**Minibinder variants against dUTP diphosphatase**

Target, dUTP diphosphatase (possibly one domain of it): MKIRIKYFEGATKLKKIAKGNWIDVYSSKELFVPEGDRAMIPLGFALELPSGYEAHLAPRSSTFKTWGIIQTNSVGVVDDTYIGDNDQWHIPVYCLKGHDSKDGVTGTLIKCGDKIGQFRIMEVMPELEFEEVESFGNQDRGGFGTTGTR
Starting minibinder: GEEEDLDEFLEEVRSLGFELMTEDYLEMMKEELLEAPTEEERYDVIKRKLVYLIANGEISITLKEIEEKAEEAKEKGKTYMEFFLIVLREYKQ

Folding the sequences together gives this model.
């Protein structure tokens, strides 16, 4: 599958990695995010998703340890309508715990080229129709905590 | 205020040409302002955005001056919108 990509100023070009792995994304700008505030981290690209596909954009496992930021929308969903020439991808973040200081402000410094997130592409959910029932006729698997005995 | 007044305010902020005040950022800021139930809380949002601009070199006001200007604006009966625009216009780098 080929997907068209457009890069903006400051972009780190994306690399296809091993099959099944998520694709790393990079901040296209140097940005200081004050502790207790939000920012939009630009990723330096727009992507033409094929019709019927969507992308899921998430932090990396090291994101909080490295920058003290959380992604405010948990997982960004980029649908197949966000395919314009100027529809640049961003990661919305909140700086919960800053480890940097700049001009007397505590926060976190995001550098241009920092590996700030990752995404994958998947087919959109199929059409669904719910049939309401009183019972499935199945045996219960078991309640909360039954698989994690301590 | 009404959402239309907020949209007009944010468009005026965008037109001032700050690099960090992008369409996407201003939409996020709109959400923050709509979530703030009082004028005082909206002033707090504005002060944080000024700190953000200071830390990224887009305005020249100091942290101490933000507090002084906010109190002065409140004493004169300025809204949080008027306060933000006054500071942005006066201190843009």
């Amino acid at each position: 599958m080929k997907i068209r990509i457009k890069y903006f100023e400051g972009a780190t070009k994306l690399k296809k990695i091993a099959k099944g792995n998520w694709i790393d994304v990079y901040s296209s700008k140097e940005l200081f995010v004050p502790e207790g505030d939000r920012a939009m981290i630009p990723l330096g690209f727009a992507l033409e998703l094929p019709s019927g596909y969507e992308a899921h954009l998430a932090p990396r496992s090291s994101t909080f340890k490295t920058w003290g930021i959380i992604q405010t929308n948990s997982v960004g969903v980029v649908d197949d309508t966000y395919i314009g020439d100027n529809d640049q991808w961003h990661i919305p973040v909140y700086c919960l715990k800053g480890h940097d200081s700049k001009d007397g402000v505590t926060g976190t410094l995001i550098k241009c080229g920092d590996k700030i997130g990752q995404f994958r592409i998947m087919e959109v959910m199929p059409e669904l129709e719910f049939e309401e029932v009183e019972s499935f006729g199945n045996q219960d698997r078991g309640g909360f905590g039954t698989t994690g005995t301590r | 205020g009404e959402e239309e007044d907020l949209d007009e305010f944010l468009e005026e902020v965008r037109s001032l040409g700050f690099e960090l005040m992008t369409e996407d950022y201003l939409e996020m800021m709109k959400e923050e302002l709509l979530e703030a139930p009082t004028e005082e809380e909206r002033y707090d949002v504005i002060k944080r955005k000024l700190v953000y601009l200071i830390a990224n070199g887009e305005i020249s006001i100091t942290l101490k001056e933000i507090e002084e200007k906010a109190e002065e604006a409140k004493e004169k009966g300025k809204t949080y919108m008027e306060f933000f625009l006054i500071v942005l216009r006066e201190y843009k780098q």

All structures and binding outcomes below are computed, not measured, so they should be read as model predictions rather than laboratory results.

Variant 1. The starting design is the incumbent, and the mutation is p.Ala55Gln. Ala55 sits on the binder's helix 3, where its small side chain lies against the target's Phe32 and its backbone hydrogen-bonds to the target's Lys102. As far as binding the target goes, p.Ala55Gln is predicted to be strongly detrimental. The model gives no reliable placement for the variant, so its new contacts can't be read. A likely reason is size: glutamine is longer as well as polar, and it replaces a small residue pressed against an aromatic one. The incumbent stays.

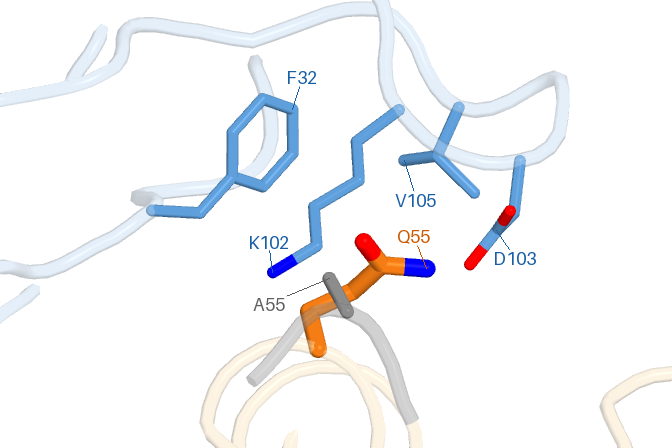
Close-up of p.Ala55Gln, with the old side chain in gray, the new one in orange and target residues Phe32, Lys102, Asp103 and Val105 in blue. In every panel, a dashed line is a polar contact in that particular model; the text counts only contacts that most of the models share.

Variant 2. Four mutations go into the incumbent together: p.Met28Leu, p.Glu31Ile, p.Glu35Ser and p.Ala55Lys. On helix 2 of the binder, Met28 covers the target's Arg38, Ala39 and Met40, Glu31 only grazes Arg38, and Glu35 forms a salt bridge with Arg38. Ala55, on helix 3, rests on Phe32 and bonds through its backbone to Lys102. For this quadruple variant, we'd expect binding to be far weaker than the incumbent's. No trustworthy pose comes out. Losing Glu35's negative charge opposite Arg38 may contribute, as may the long, charged lysine at 55, but the four effects can't be separated. The incumbent is unchanged.

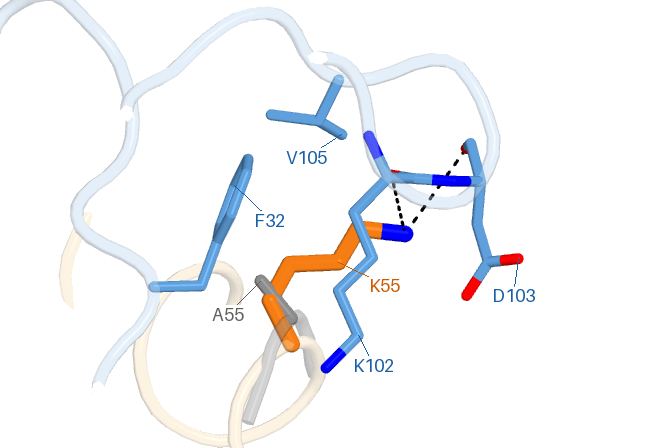
Close-up of p.Ala55Lys, with target residues Phe32, Lys102, Asp103 and Val105.

Variant 3. Another four mutations are combined: p.Met28Val, p.Arg48Glu, p.Lys49Ile and p.Ala55Val. Met28 again covers Arg38, Ala39 and Met40 of the target. Arg48 and Lys49, neighbors on the binder's helix 3, both form salt bridges with the target's Asp37, and Ala55 lies against Phe32. Together, these mutations make predicted binding much weaker. The interface can't be modeled with confidence. The plainest suspect is charge, since the variant removes two positive partners of Asp37 and puts a negative residue in place of one, though no single mutation can be blamed. The incumbent remains the starting design.

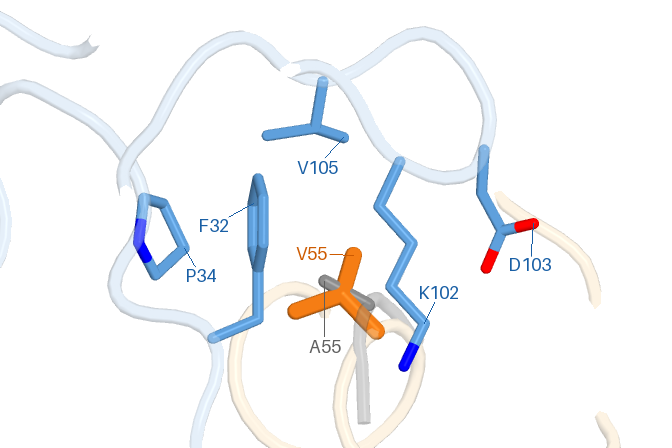
Close-up of p.Ala55Val, with target residues Phe32, Pro34, Lys102, Asp103 and Val105.

Variant 4. The single mutation is p.Asn56Trp. Asn56 is on helix 3 of the binder, where its side chain hydrogen-bonds to the backbone of the target's Phe32 and also lies against that residue. The modeling suggests that p.Asn56Trp, versus the incumbent, greatly loosens binding to the target. The pose is too uncertain for new contacts to be named. Tryptophan brings plenty of nonpolar surface, but it lacks asparagine's amide, so the probable cost is the hydrogen bond to Phe32's backbone. The mutation is not kept.

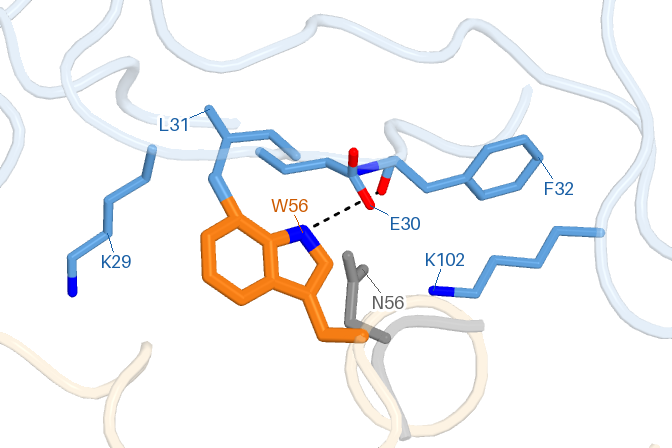
Close-up of p.Asn56Trp, with target residues Lys29, Glu30, Leu31, Phe32 and Lys102.

Variant 5. Here the mutation is p.Arg48Phe. Arg48, on the binder's helix 3, forms a salt bridge with the target's Asp37, alongside a second one from the binder's Lys49. As far as binding the target goes, p.Arg48Phe is predicted to be strongly detrimental. No dependable arrangement of the variant emerges. Phenylalanine is uncharged and can't pair with Asp37, which probably explains much of the loss; Lys49, still present, does not appear to make up for it. The incumbent stays.

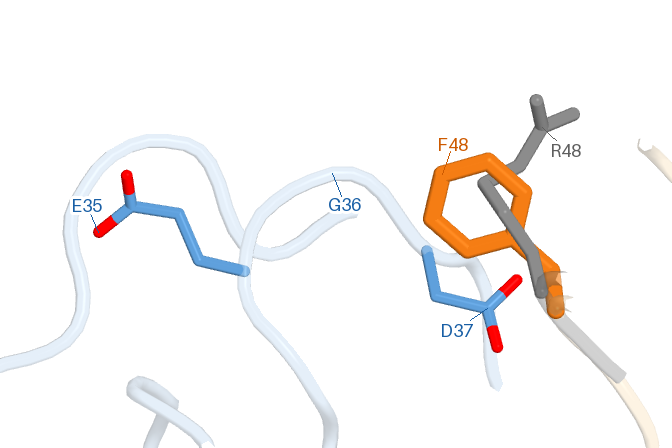
Close-up of p.Arg48Phe, with target residues Glu35, Gly36 and Asp37.

Variant 6. The mutation is p.Asp24Ala, on helix 2 of the binder. Asp24 makes only slight contact with the target's Met40, Tyr82 and His90. For the p.Asp24Ala variant, we'd expect binding to be stronger than the incumbent's. Ala24 now sits snugly against Met40 and His90, and the binder's Tyr25 gains contact with the target's Ala39, while the binder's Tyr52 gives up its contact with Leu31. The gain probably reflects polarity: a small nonpolar side chain suits a place beside Met40 better than a charged one. This variant becomes the incumbent, and p.Asp24Ala is carried forward.

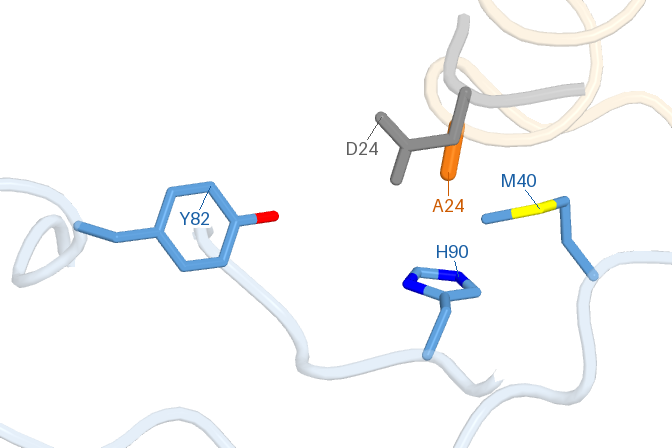
Close-up of p.Asp24Ala, with target residues Met40, Tyr82 and His90.

Variant 7. The same position is changed again, with p.Ala24Phe. In the incumbent, Ala24 lies against the target's Met40 and His90. p.Ala24Phe makes predicted binding much weaker. Yet Phe24 touches more of the target than alanine did, reaching Met40, Tyr82 and His90, while the binder's Arg48 loses its packing against Asp37. The listed contacts don't fully account for so large a drop. One inference is that the bulky ring is too big for this spot and disturbs the fit elsewhere. Ala24 is retained.

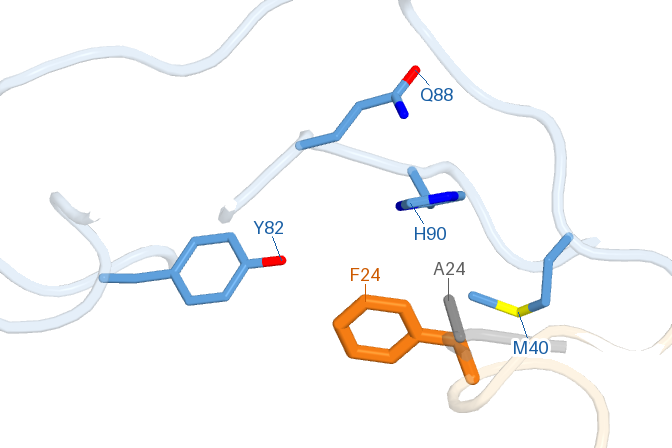
Close-up of p.Ala24Phe, with target residues Met40, Tyr82, Gln88 and His90.

Variant 8. The mutation is p.Asn56Val. As before, the binder's Asn56 hydrogen-bonds through its side chain to the backbone of the target's Phe32 and lies against that residue. The modeling suggests that p.Asn56Val, versus the incumbent, greatly loosens binding to the target. The variant has no pose firm enough to interpret. Valine is much smaller than the tryptophan tried earlier but, like it, can't supply the amide's hydrogen bond, so lost polarity seems a better explanation than size alone. The incumbent is unchanged.

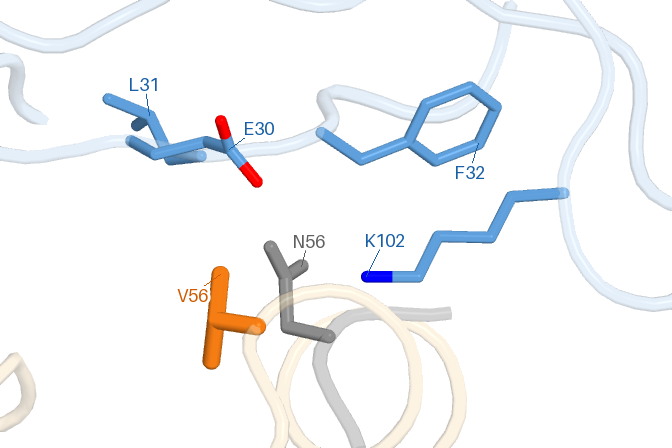
Close-up of p.Asn56Val, with target residues Glu30, Leu31, Phe32 and Lys102.

Variant 9. At position 24 the mutation is now p.Ala24Gly, which removes the small side chain that meets the target's Met40 and His90. As far as binding the target goes, p.Ala24Gly is predicted to be detrimental, though less severely than p.Ala24Phe. Gly24 has only a faint contact with Met40. Elsewhere in the binder, Tyr52 regains Leu31, but Arg48 loses packing on Asp37 and Val51 loses its contact with Pro34. The likely reason is simply the missing methyl group, which leaves less nonpolar surface against Met40. Ala24 stays.

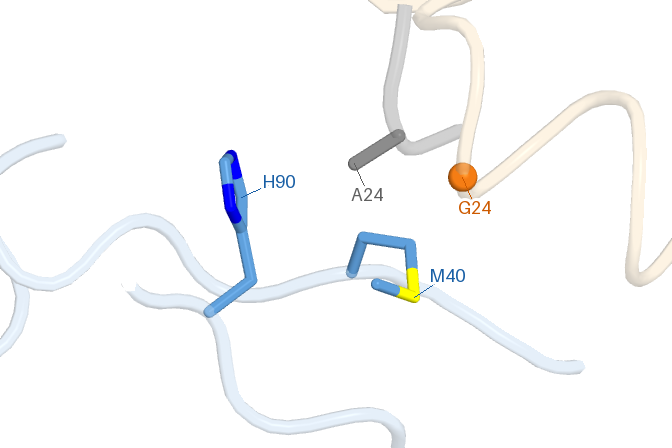
Close-up of p.Ala24Gly, with target residues Met40 and His90.

Variant 10. The mutation is p.Tyr52Phe, on helix 3 of the binder. Tyr52 rests against the target's Pro34. For the p.Tyr52Phe variant, we'd expect binding to be on par with the incumbent's. Phe52 keeps the contact with Pro34, although the binder's Tyr25 loses its own with Ala39. The two side chains differ only by a hydroxyl group, so the shared aromatic ring is probably what matters here. With no predicted gain, the mutation is not adopted.

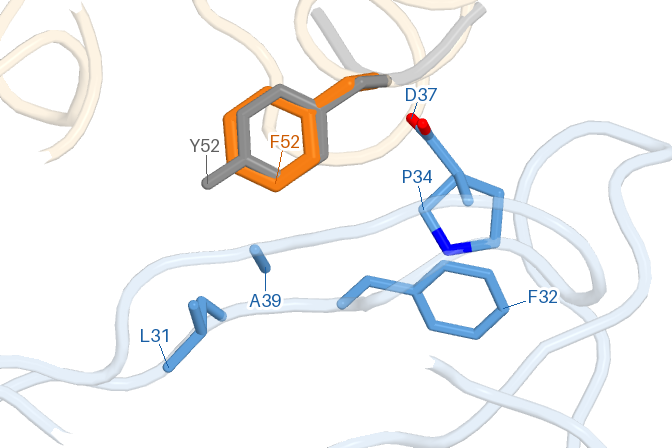
Close-up of p.Tyr52Phe, with target residues Leu31, Phe32, Pro34, Asp37 and Ala39.

Variant 11. The mutation is p.Leu63Val, on the binder's helix 4, where Leu63 lies against the target's Val105. p.Leu63Val makes predicted binding no different. Val63 has only a light touch on Val105, and the binder's Tyr25 again loses Ala39. Valine is shorter than leucine but equally nonpolar, so the trim may cost little at what looks like a minor contact. The incumbent keeps Leu63.

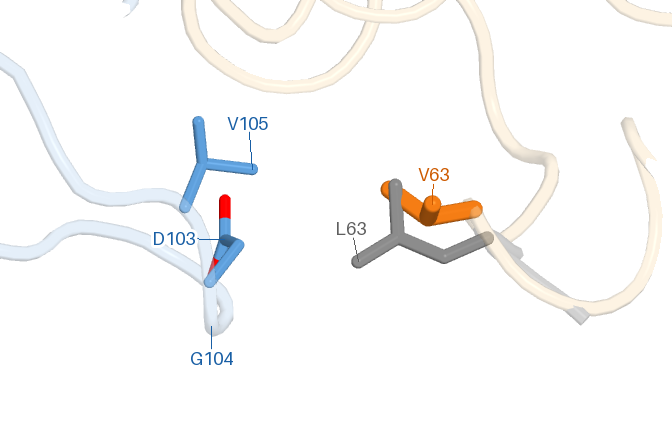
Close-up of p.Leu63Val, with target residues Asp103, Gly104 and Val105.

Variant 12. Four mutations are made at once: p.Glu19Arg, p.Glu32Asn, p.Lys49Met and p.Asn56Ala. In the binder, loop residue Glu19 forms a salt bridge with the target's Lys29. Glu32 lies against Arg38 but close to the negatively charged Asp37, Lys49 pairs with Asp37, and Asn56 hydrogen-bonds to Phe32's backbone. The modeling suggests that this combination, versus the incumbent, greatly loosens binding to the target. Its contacts can't be assigned with confidence. The variant gives up the Lys49 charge and the Asn56 amide together, and either could matter, but the combination doesn't show which. The incumbent stays.

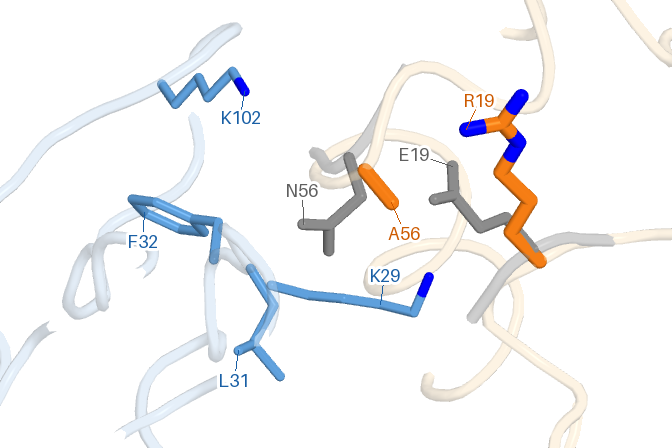
Close-up of p.Asn56Ala and p.Glu19Arg, with the variant laid onto the earlier design's pose and target residues Lys29, Leu31, Phe32 and Lys102.

Variant 13. The mutation is p.Ile54Lys. Ile54, on helix 3 of the binder, has only a marginal contact with the target's Asp103. As far as binding the target goes, p.Ile54Lys is predicted to be beneficial. Lys54 forms a salt bridge with Asp103 and hydrogen-bonds to its backbone. There are losses too: Tyr25 lets go of Ala39 and Met40, and Ala55's backbone no longer bonds to Lys102. Opposite charges probably explain the gain, as lysine gives Asp103 a partner that isoleucine could not. This variant becomes the incumbent, now carrying Ala24 and Lys54.

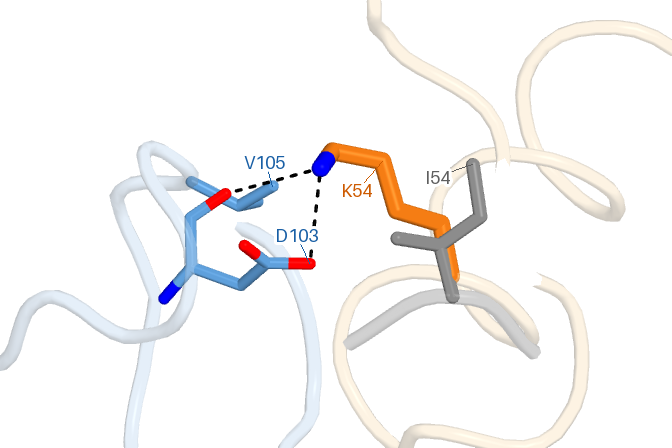
Close-up of p.Ile54Lys, with target residues Asp103 and Val105.

Variant 14. The mutation is p.Asn56Leu, again replacing the binder residue that hydrogen-bonds to Phe32's backbone and lies against Phe32. For the p.Asn56Leu variant, we'd expect binding to be far weaker than the incumbent's. The model can't place it reliably. Leucine is close to asparagine in size but nonpolar, which again points to the missing hydrogen bond as the probable cause. Asn56 is kept.

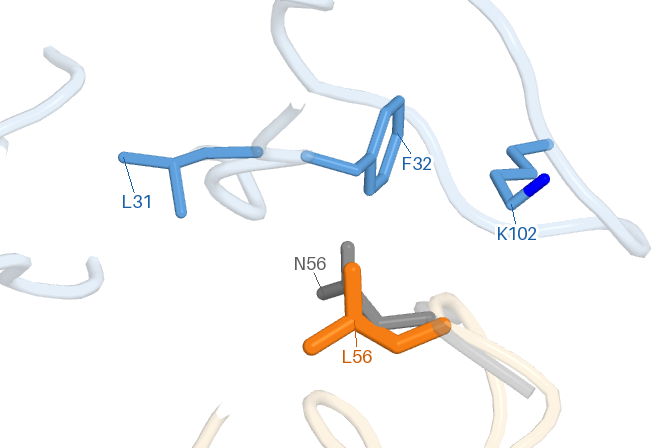
Close-up of p.Asn56Leu, with target residues Leu31, Phe32 and Lys102.

Variant 15. The mutation is p.Glu19Lys, in a loop of the binder. In the current incumbent, Glu19 has only a slight contact with the target's Lys29, without the salt bridge modeled in the starting design. p.Glu19Lys makes predicted binding no different. Lys19 touches Lys29 just as lightly. With so little contact on either side of the change, the reversed charge probably has little to act on. The incumbent keeps Glu19.

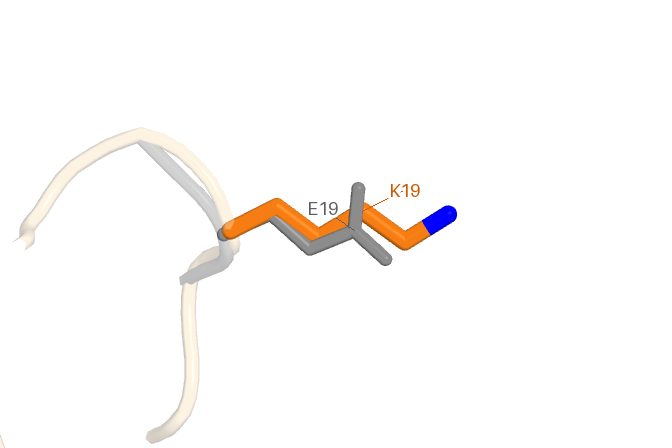
Close-up of p.Glu19Lys, where no target residue is close enough to be drawn.

Variant 16. Four mutations are combined: p.Met28Val, p.Glu32Ala, p.Tyr52Phe and p.Ala55Asp. Met28 covers the target's Arg38, Ala39 and Met40, and Glu32 forms a salt bridge with Arg38 while sitting near Asp37. Tyr52 meets Pro34 and Ala39, and Ala55 lies against Phe32 and Val105. The modeling suggests that this combination, versus the incumbent, greatly loosens binding to the target. No pose is secure enough to describe. A charged aspartate in Ala55's nonpolar surroundings is a plausible contributor, but the other changes can't be excluded. The incumbent is unchanged.

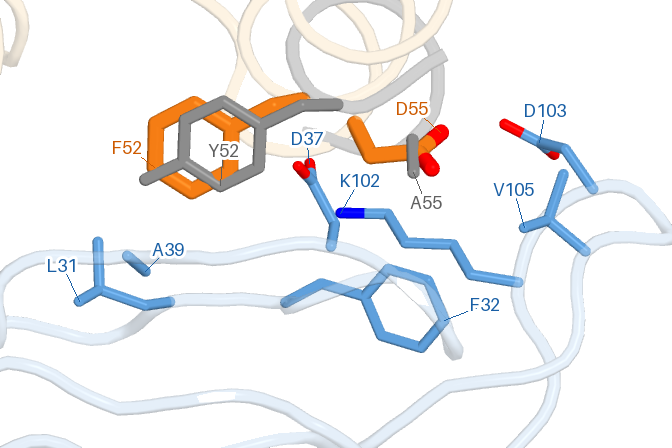
Close-up of p.Ala55Asp and p.Tyr52Phe, with target residues Leu31, Phe32, Asp37, Ala39, Lys102, Asp103 and Val105.

Variant 17. Four mutations are introduced together: p.Glu19Lys, p.Leu20Lys, p.Thr22Asp and p.Tyr80Phe. Glu19 and Leu20, in a binder loop, each have a slight contact with the target's Lys29, while Thr22 in the same loop and Tyr80 on helix 5 have no steady contact. As far as binding the target goes, this combination is predicted to be beneficial. Lys19 hydrogen-bonds to Lys29 through its own backbone. The side chain of Lys20 bonds to Glu30's backbone and lies against Leu31, and Asp22 hydrogen-bonds to His90. Phe80 still touches nothing. The new polar contacts in the loop probably help, but the mutations are not separated. All four are carried forward.

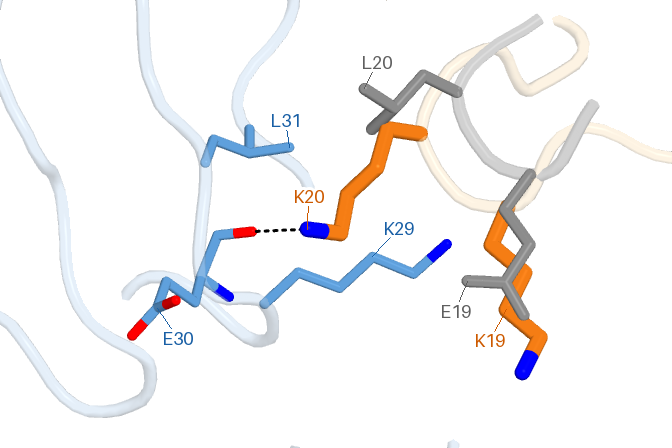
Close-up of p.Leu20Lys and p.Glu19Lys, with target residues Lys29, Glu30 and Leu31.

This variant is the overall best, predicted to bind far better than the starting design. It combines p.Asp24Ala, p.Ile54Lys, p.Glu19Lys, p.Leu20Lys, p.Thr22Asp and p.Tyr80Phe.

Final design: GEEEDLDEFLEEVRSLGFKKMDEAYLEMMKEELLEAPTEEERYDVIKRKLVYLKANGEISITLKEIEEKAEEAKEKGKTFMEFFLIVLREYKQ

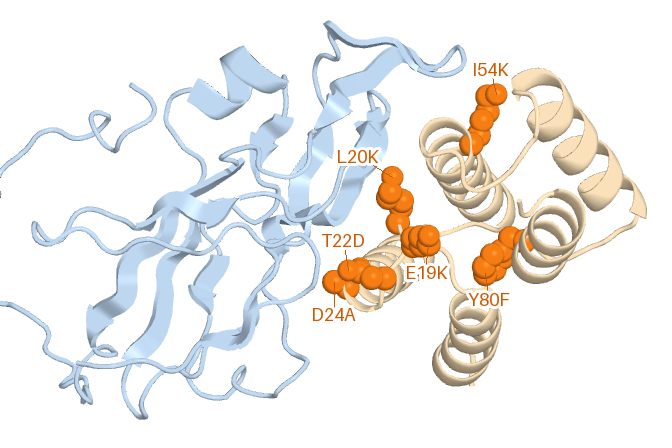
The whole final complex, with the target in pale blue, the binder in pale orange and the side chains that differ from the start as orange spheres.

What this target wants from a binder, as far as the predictions go, is a helix 3 that combines polar, charged and small residues. Position 56 favors asparagine, whose side chain bonds to Phe32's backbone; tryptophan, valine and leucine each fail there alone in the model. Position 55 favors alanine against Phe32. Glutamine alone is predicted to be costly, and lysine, valine and aspartate appear only in losing combinations. Positive charge is favored at 48, facing Asp37, and at 54, facing Asp103. Lys49 also pairs with Asp37, but it is replaced only alongside other residues, so its own weight is unknown.

On helix 2, position 24 favors a small nonpolar side chain beside Met40 and His90: alanine is predicted to beat aspartate, glycine and phenylalanine. Met28, Glu32 and Glu35 make contacts around Arg38 that look worth keeping, though no variant tests them singly. In the loop, Lys20 and Asp22 offer useful polar contacts in the final model, with their separate value unproven; p.Glu19Lys alone is predicted to be neutral. Positions 52 and 63 seem more forgiving, accepting phenylalanine and valine respectively without predicted gain or loss.

The predictions therefore advise against trading Asn56's amide for nonpolar bulk, enlarging Ala55, removing the positive charge at 48, or crowding position 24. They also show that more contact is not always better, since Phe24 touches more of the target than Ala24 and is still predicted to bind far more weakly.